The starting design is a 64-residue minibinder that lays its first strand along an exposed strand of its target, a bacterial acyl-CoA thioester hydrolase. All structures and binding effects here are predictions and may be mistaken.

Target sequence: MTDTSTDLPGLDDFPARSRDKLRYGDTDRQGHVNNAVFSTLLETGRVELLYPGDGTTMSDEGAAWVIVRIELDLVGEITWPGSVDIGTRVAKVGRSSVTMQQGLFQDGRAVARATTVIVQMDDKTRGSRPLSEELAERFRALQG

Starting design: GRLRITIYLPPGLSEEERKRAAALARKLIKEMLRLLGRKAKKIFPNPSYDSELDRYYVEFVIIN

Here is the predicted structure of the unmutated complex.
């Protein structure tokens, strides 16, 4: 959920940052960047936060994440050639859920903002499962 | 379970620009569903207006 009392965030307001180079294949037949690229870039940012590559995983044993809400604000166009910067932060840690906020930037200009809510689900029961306190604390450390 | 996707369209669009943006938003939702392995069972066909933000948006709710 976007906090409307906050000025528009810049890339530096996100503690987790990544960057993807656009491919020629990301353009449509008219030379415009395919809007599907937005979802791929946002996914990259979420995955890098959830699986940071240091041997740890942001998940409890026997659980998996399910997205239950995506709110996307398309504020500009992505142009090719070039790269897109991806900012990701934790906005809220709930009992069984985490709210993430993301921004996509090209050359310092915001092109998209997103809010995504994920819920931890037990692999066996398929019901929602509260975050362990250890996992919740790890997410709180990533709040921006 | 339930998934709700909301896409806000850029502000200040003409009616024709808004129609094109809504169409692109619907295509983006379809790609998001494909990536998530989800198939839409129920569609609420709204471009709707959010008066507090002065923004139009498209919204889909998927129920498994």
């Amino acid at each position: 959920m976007t906090d409307t009392s906050t000025d528009l965030p810049g890339l530096d307001d996100f503690p987790a940052r990544s960057r993807d180079k656009l491919r020629y294949g990301d353009t449509d037949r008219q030379g415009h960047v395919n809007n599907a690229v937005f979802s791929t870039l946002l996914e990259t940012g979420r995955v890098e936060l959830l699986y940071p590559g240091d041997g740890t995983t942001m998940s409890d044993e026997g659980a998996a994440w399910v997205i239950v809400r995506i709110e996307l604000d398309l504020v500009g166009e992505i142009t090719w050639p070039g790269s897109v910067d991806i900012g990701t932060r934790v906005a809220k840690v709930g009992r069984s859920s985490v709210t993430m906020q993301q921004g996509l930037f090209q050359d310092g200009r915001a092109v998209a903002r997103a809010t995504t809510v994920i819920v931890q689900m037990d692999d066996k029961t398929r019901g929602s499962r509260p975050l362990s306190e250890e996992l919740a604390e790890r997410f709180r450390a990533l709040q921006g | 379970g339930r998934l709700r996707i909301t896409i806000y369209l850029p502000p200040g669009l003409s009616e024709e620009e808004r129609k094109r943006a809504a169409a692109l938003a619907r295509k983006l939702i379809k790609e998001m569903l494909r990536l998530l392995g989800r198939k839409a069972k129920k569609i609420f066909p709204n471009p709707s207006y959010d008066s507090e933000l002065d923004r139009y948006y498209v919204e889909f709710v998927i129920i498994n």

Binder Arg4, Thr6 and Tyr8 form backbone hydrogen bonds with target Val68, Ile70 and Leu72, while binder Leu3, Ile5 and Ile7 rest on the stretch from target Ile67 to Leu74. The binder's helix lies alongside, presenting Leu28, Glu31, Met32, Leu35 and Leu36 to that strand and to a target helix around Ala36 and Ser39. Every swap is made in the binder and judged against the parent, the best design so far.

Q: What does Arg55Met do, in the binder's third strand?

A: It is expected to hurt. Arg55 forms a salt bridge with target Asp73, whereas uncharged methionine finds no lasting partner. The lost charge pair is the likely cost, and the parent stays.

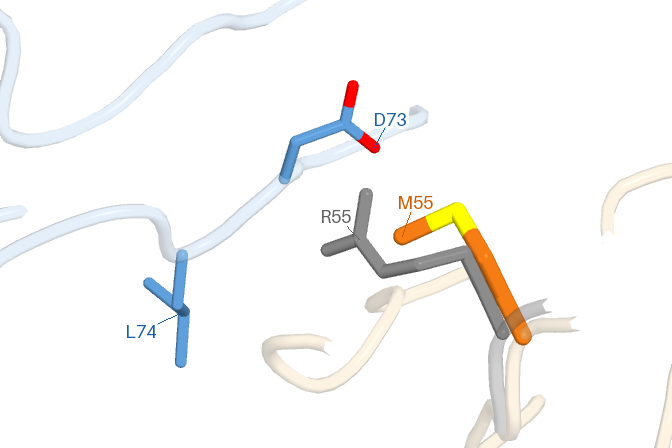
Arg55Met near target Asp73 and Leu74, with the old side chain gray, the new one orange and target residues blue. The close-ups each come from a single predicted structure, whose polar contacts are dashed; some don't hold up in repeat predictions, and the text doesn't count them.

Q: How does Leu3Asp + Ile5Gln + Arg38Gln + Arg55Gly fare?

A: It is predicted to bind far worse and is dropped. No reliable placement emerges. Polar groups replace the hydrophobic side chains covering target Ile67 to Ile70, and the arginines that graze target Ile67 and pair with Asp73 are gone. The blame cannot be divided here.

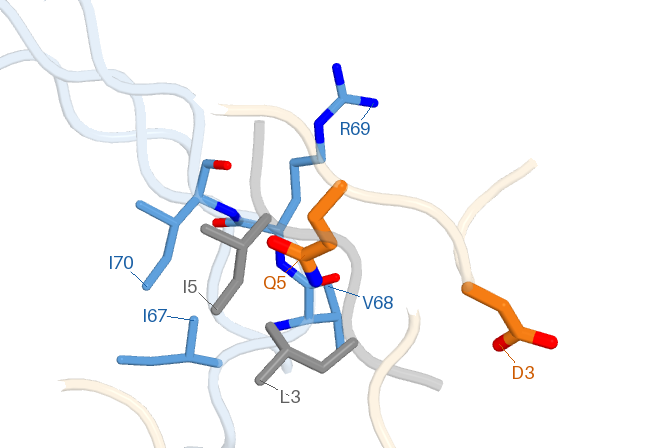
Leu3Asp and Ile5Gln, laid onto the parent's pose, beside target Ile67, Val68, Arg69 and Ile70.

Q: What about Ala25Val + Leu28Ala + Leu36Ser + Glu59Val?

A: The predicted effect is strongly negative, with no dependable pose, so the parent stands. In the parent, Leu28 covers target Leu72 and Leu74, and Leu36 covers target Ile67; positions 25 and 59 make no regular contact. Shrinking both leucines plausibly undermines the helix's grip, though no swap is isolated.

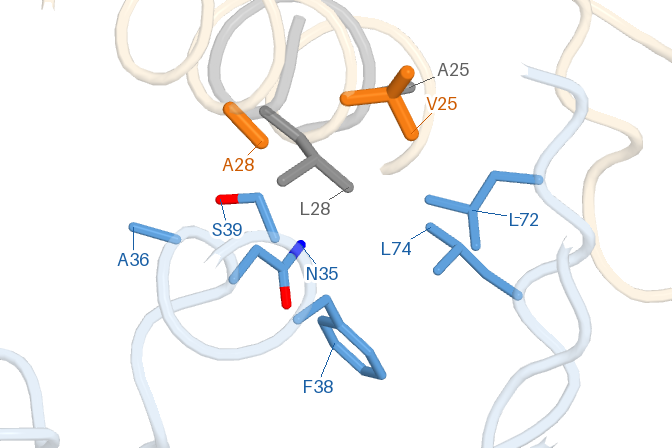
Leu28Ala and Ala25Val, laid onto the parent's pose, with target Phe38, Ser39, Leu72 and Leu74.

Q: What happens with Leu36Gln, at the end of the helix?

A: It is predicted to bind worse and is not kept. Leucine sits against target Ile67, but glutamine only brushes Ile67 and Ile70, and binder Leu28 loses target Leu74. In this parent, the packing seems to loosen.

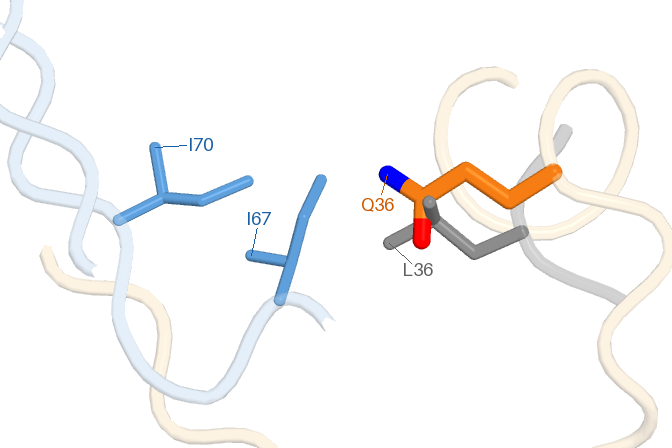
Leu36Gln beside target Ile67 and Ile70.

Q: And Leu35Met, one residue earlier?

A: The predicted effect is neutral, so the parent remains. Leucine's contact with target Ser39 becomes a light touch on Ser39, Thr40 and Glu43. Binder Arg4 gains a backbone hydrogen bond to target Arg69, while binder Leu28 leaves target Leu72 and Leu74. These changes may offset one another.

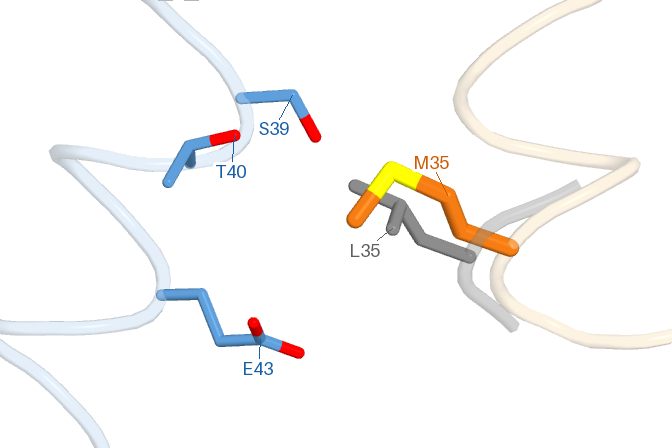
Leu35Met beside target Ser39, Thr40 and Glu43.

Q: What comes of Arg4Glu + Leu24Glu + Leu36Gln + Pro45Met?

A: This design is predicted to bind far better and becomes the parent. Glu4 keeps the strand pairing and removes a positive charge from beside target Arg69. Glu24 grazes target Asn35 as leucine did, Gln36 now rests on target Ile67, and Met45 stays out of contact. Binder Pro10 also gains target Leu74, and binder Leu28 and Glu31 engage target Ser39.

Relief of charge repulsion is an attractive explanation, but the gain belongs to the group, which includes a swap that was unfavorable alone.

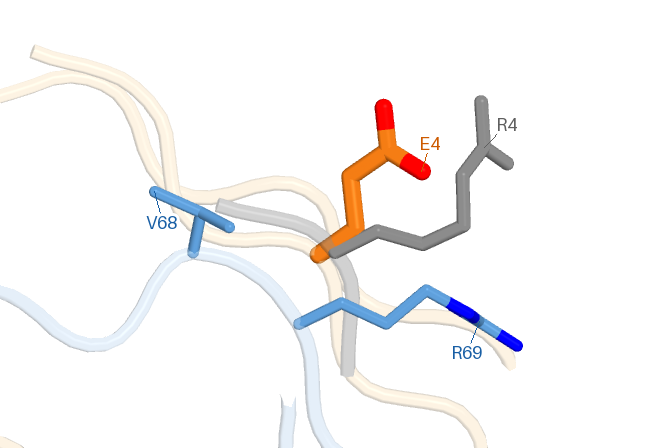
Arg4Glu beside target Val68 and Arg69.

Q: What does shortening a side chain with Gln36Asn do?

A: It is expected to hurt, and Gln36 stays. Asparagine leaves target Ile67 and only skims Ser39 and Glu43. Binder Tyr8 and Pro10 lose their hold on target Leu74, and binder Leu28 loses target Phe38. Although Glu4 gains a salt bridge with target Arg69, the shorter reach apparently costs more.

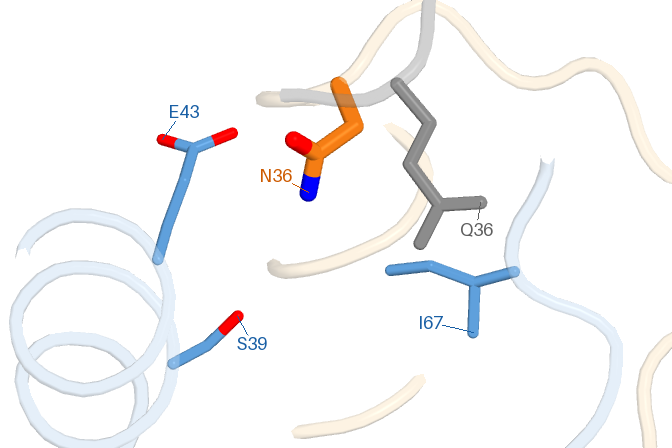
Gln36Asn with target Ser39, Glu43 and Ile67.

Q: How does Met32Glu, within the helix, turn out?

A: The predicted effect is positive, making this the new parent. Glutamate retains methionine's packing against target Ser39 and Ile70, and adds a hydrogen bond to Ser39 and a salt bridge with Arg46. Binder Glu4 also pairs with target Arg69. The site seems to suit a carbon stem with an acidic tip.

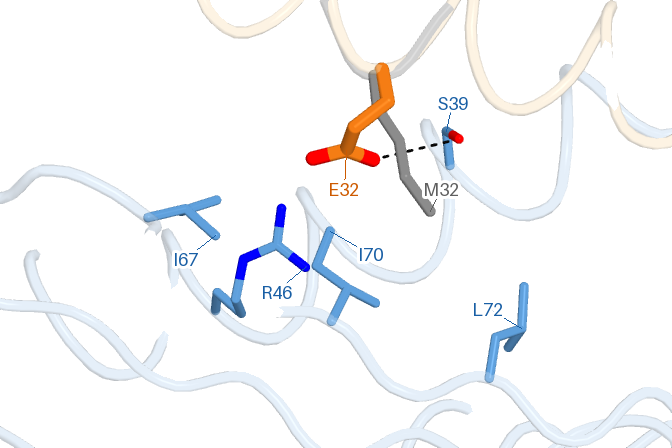
Met32Glu among target Ser39, Arg46, Ile67, Ile70 and Leu72.

Q: What follows from Glu32Gly?

A: It is predicted to bind much worse and is discarded. The contacts with target Ser39, Arg46 and Ile70 vanish. Binder Leu28 shifts from target Phe38 and Ser39 toward Ala36, and binder Thr6 loses its hydrogen bond to target Arg69. Glycine may also destabilize the helix.

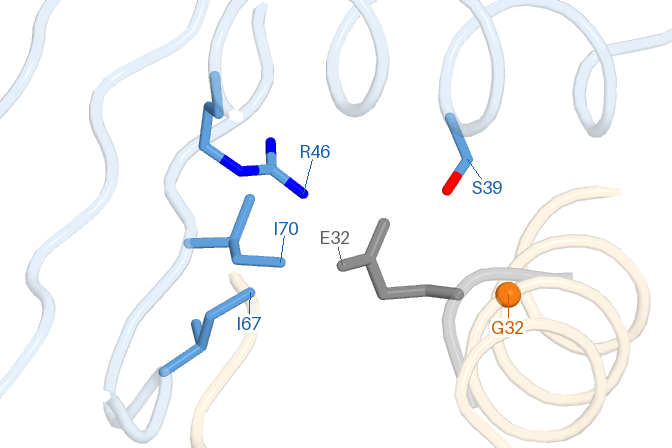
Glu32Gly with target Ser39, Arg46, Ile67 and Ile70.

Q: What about Leu3Tyr, near the start of the first strand?

A: It is expected to hurt considerably, so Leu3 stays. Leucine touches both target Ile67 and Val68, while tyrosine keeps only Val68, and the bond from binder Thr6 to target Arg69 disappears. The large, flat ring probably fits this patch poorly.

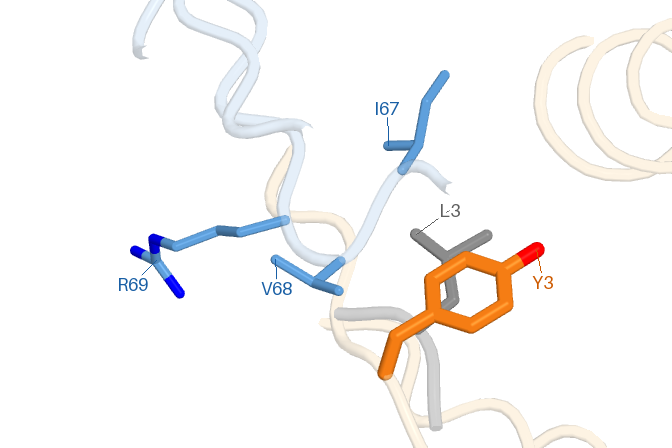
Leu3Tyr beside target Ile67, Val68 and Arg69.

Q: Where does Gln36Met lead?

A: The predicted effect is negative, and the parent is unchanged. Methionine lies against target Ile67 just as glutamine does, and binder Arg55 even gains a hydrogen bond to the backbone of target Leu74. The contacts do not explain the loss.

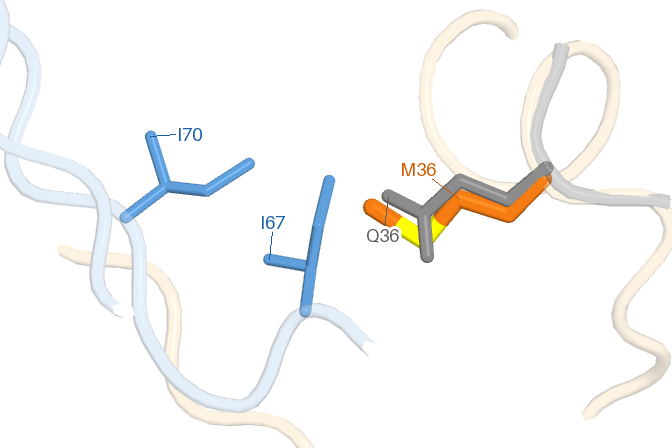
Gln36Met beside target Ile67 and Ile70.

Q: How does Glu32Phe compare with the parent?

A: It is predicted to bind worse and is set aside. The ring covers target Ser39, Leu42 and Ile70 but cannot hydrogen-bond to Ser39 or pair with Arg46. Filling the space seems to limit the damage relative to glycine without replacing those polar bonds.

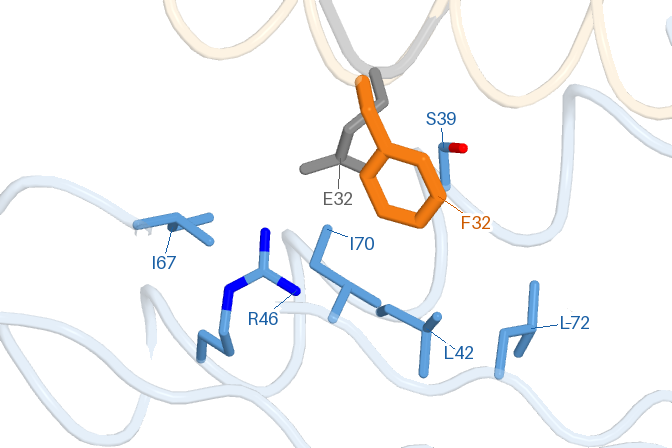
Glu32Phe among target Ser39, Leu42, Arg46 and Ile70.

Q: What does Leu3Asp do by itself?

A: The predicted effect is strongly negative, and the swap is rejected. The binder no longer has a reliable pose. A short, charged side chain is presumably a poor cover for hydrophobic target Ile67 and Val68. This swap could have sufficed to spoil the earlier combination containing it.

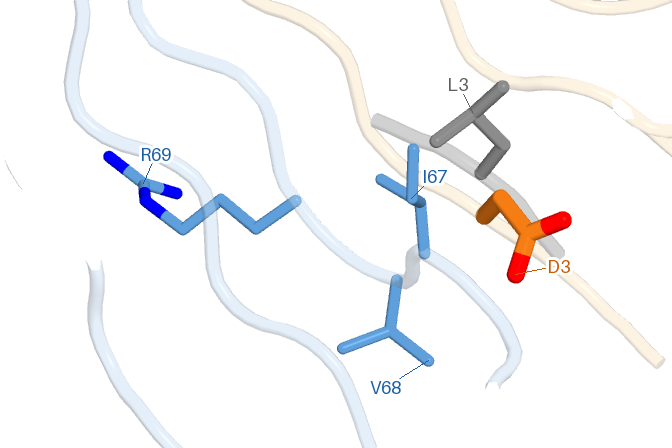
Leu3Asp beside target Ile67, Val68 and Arg69.

Q: And Leu3Val?

A: It is expected to hurt, so leucine remains. Valine still meets target Ile67 and Val68, so the contacts alone give no reason. Being shorter, it may cover them less fully, though it fares better than tyrosine or aspartate.

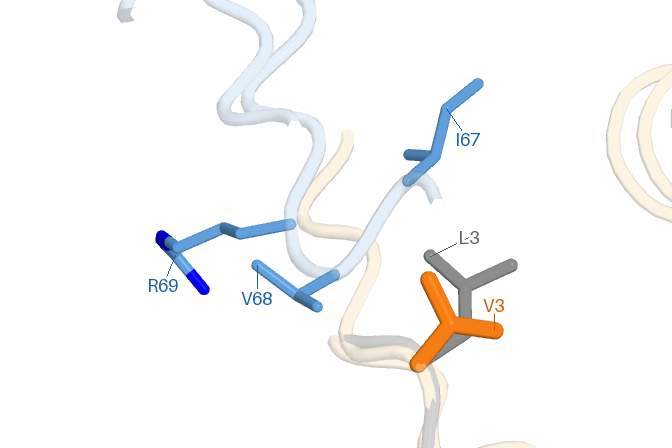
Leu3Val beside target Ile67, Val68 and Arg69.

Q: What is the result of Glu4Met + Pro10Val + Leu28Trp + Gln36Leu?

A: This design is predicted to bind far worse and is dropped. Met4 keeps the backbone pairing but loses the salt bridge with target Arg69. Val10 only grazes target Leu74, which binder Ile7 and Tyr8 also release. Trp28 gains a hydrogen bond to target Asn35 but gives up Phe38 and the bond to Ser39, while Leu36 holds target Ile67. Several of these changes could share the blame.

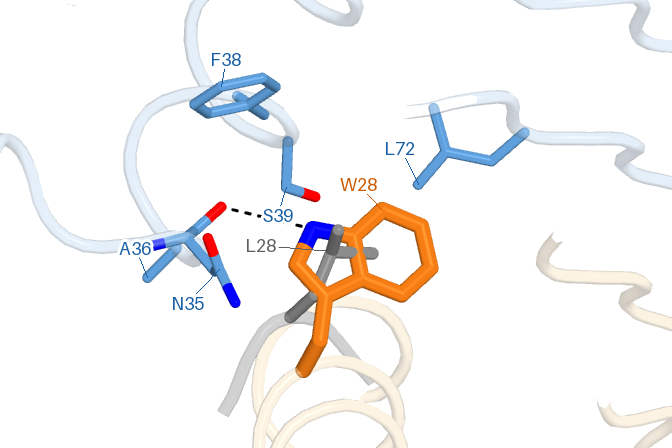
Leu28Trp among target Asn35, Ala36, Phe38, Ser39 and Leu72.

Q: How about Glu4Arg + Glu24Leu + Glu32Phe + Gln36Leu?

A: Together they are expected to hurt greatly, and the parent stands. Arg4 again sets like charges together at target Arg69, and Phe32 forfeits the polar bonds to target Ser39 and Arg46. Leu24 rests on target Asn35 and Leu36 on target Ile67, but binder Leu28 and Glu31 lose interactions with target Ser39. The drop exceeds that of Glu32Phe alone, suggesting that the other swaps collectively add to it.

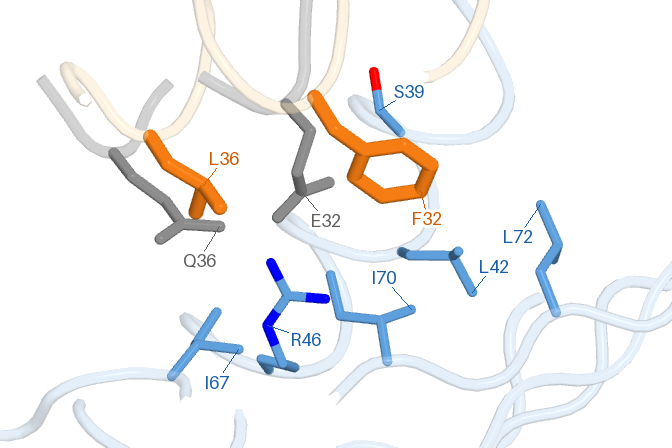
Glu32Phe and Gln36Leu with target Ser39, Leu42, Arg46, Ile67 and Ile70.

Q: What does reversing a charge with Lys27Glu do?

A: It is predicted to bind about as well, so the parent is retained. Lysine merely brushes target Asn34 and Ala36, and glutamate brushes only Ala36. With no charged partner in contact, the sign seems to matter little.

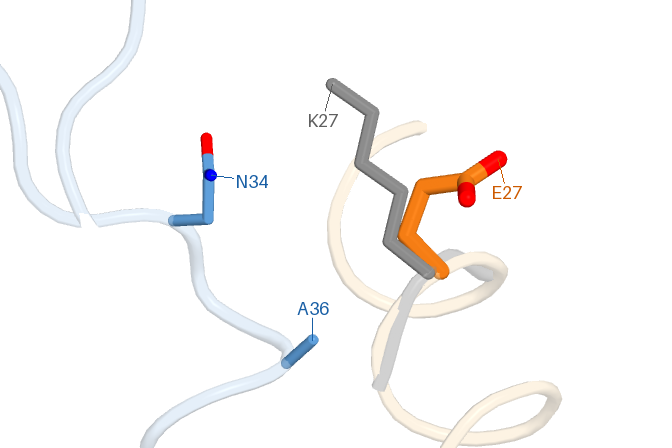
Lys27Glu near target Asn34 and Ala36.

Q: What happens with Tyr8Val, in the first strand?

A: The predicted effect is negative, and Tyr8 stays. Valine preserves the backbone bonds to target Leu72 and Leu74 and the contact with Asp73, but no longer reaches Glu71. Binder Ile7 gains target Leu72, while binder Thr6 loses its bond to target Arg69. The ring's broader coverage probably matters.

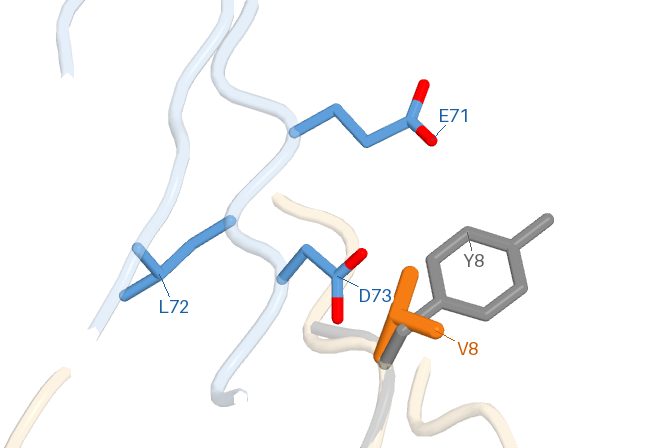
Tyr8Val beside target Glu71, Leu72 and Asp73.

Q: And Leu9Tyr, next along the strand?

A: It is expected to help and becomes the parent. Leucine hardly reaches target Leu74, whereas tyrosine lies against it. Binder Glu24 gains a hydrogen bond to the backbone of target Asn35, though binder Tyr8 loses target Asp73. Better cover of hydrophobic Leu74 is a likely reason.

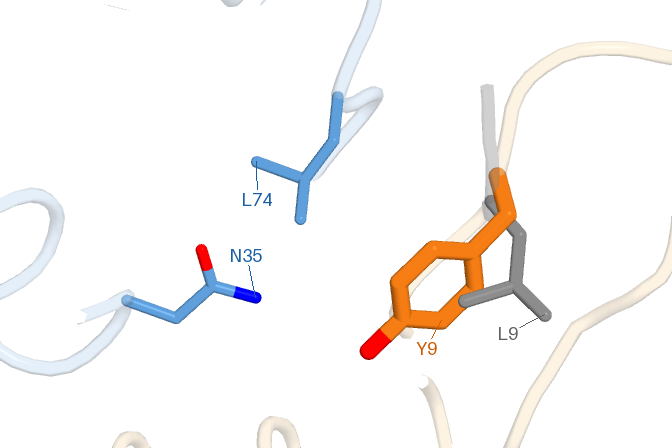
Leu9Tyr with target Asn35 and Leu74.

That design is the best overall. It carries Arg4Glu + Leu9Tyr + Leu24Glu + Met32Glu + Leu36Gln + Pro45Met, has a confidently modelled interface, and is predicted to bind far better than the start.

Final design: GRLEITIYYPPGLSEEERKRAAAEARKLIKEELRLQGRKAKKIFMNPSYDSELDRYYVEFVIIN

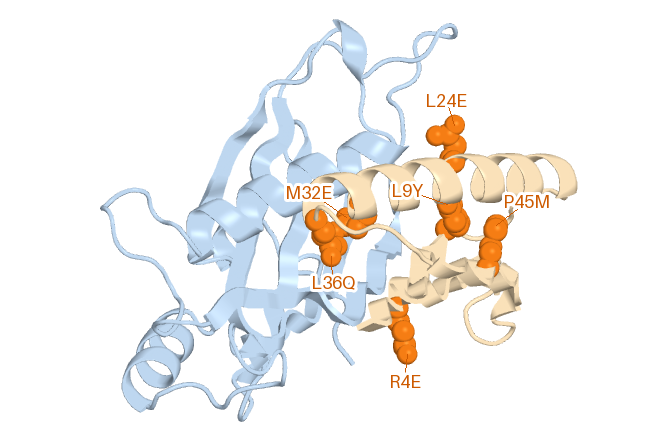
The final complex, with the target pale blue, the binder pale orange and side chains that differ from the start as orange spheres.

So what does this target want? The predictions favor a binder strand paired through positions 4, 6 and 8 with target Val68 to Leu74. Leucine at binder position 3 suits target Ile67 and Val68, tyrosine at 8 reaches target Glu71, and tyrosine at 9 joins Ile7 and Pro10 around target Leu74. Binder Ile5 and Leu28 supply further hydrophobic packing, though neither is changed alone.

They also favor complementary charges: glutamate at binder position 32 for target Ser39 and Arg46, arginine at 55 for target Asp73, and probably glutamate at 4 for target Arg69. Glutamine at binder position 36 is preferred to asparagine or methionine in the improved designs, but not to leucine in the starting one. Binder positions 27 and 35 tolerate the swaps tried.

The predictions argue against aspartate, tyrosine or valine at binder position 3, a small side chain at 8, removing the acid at 32 or the arginine at 55, and, less certainly, placing a positive charge beside target Arg69.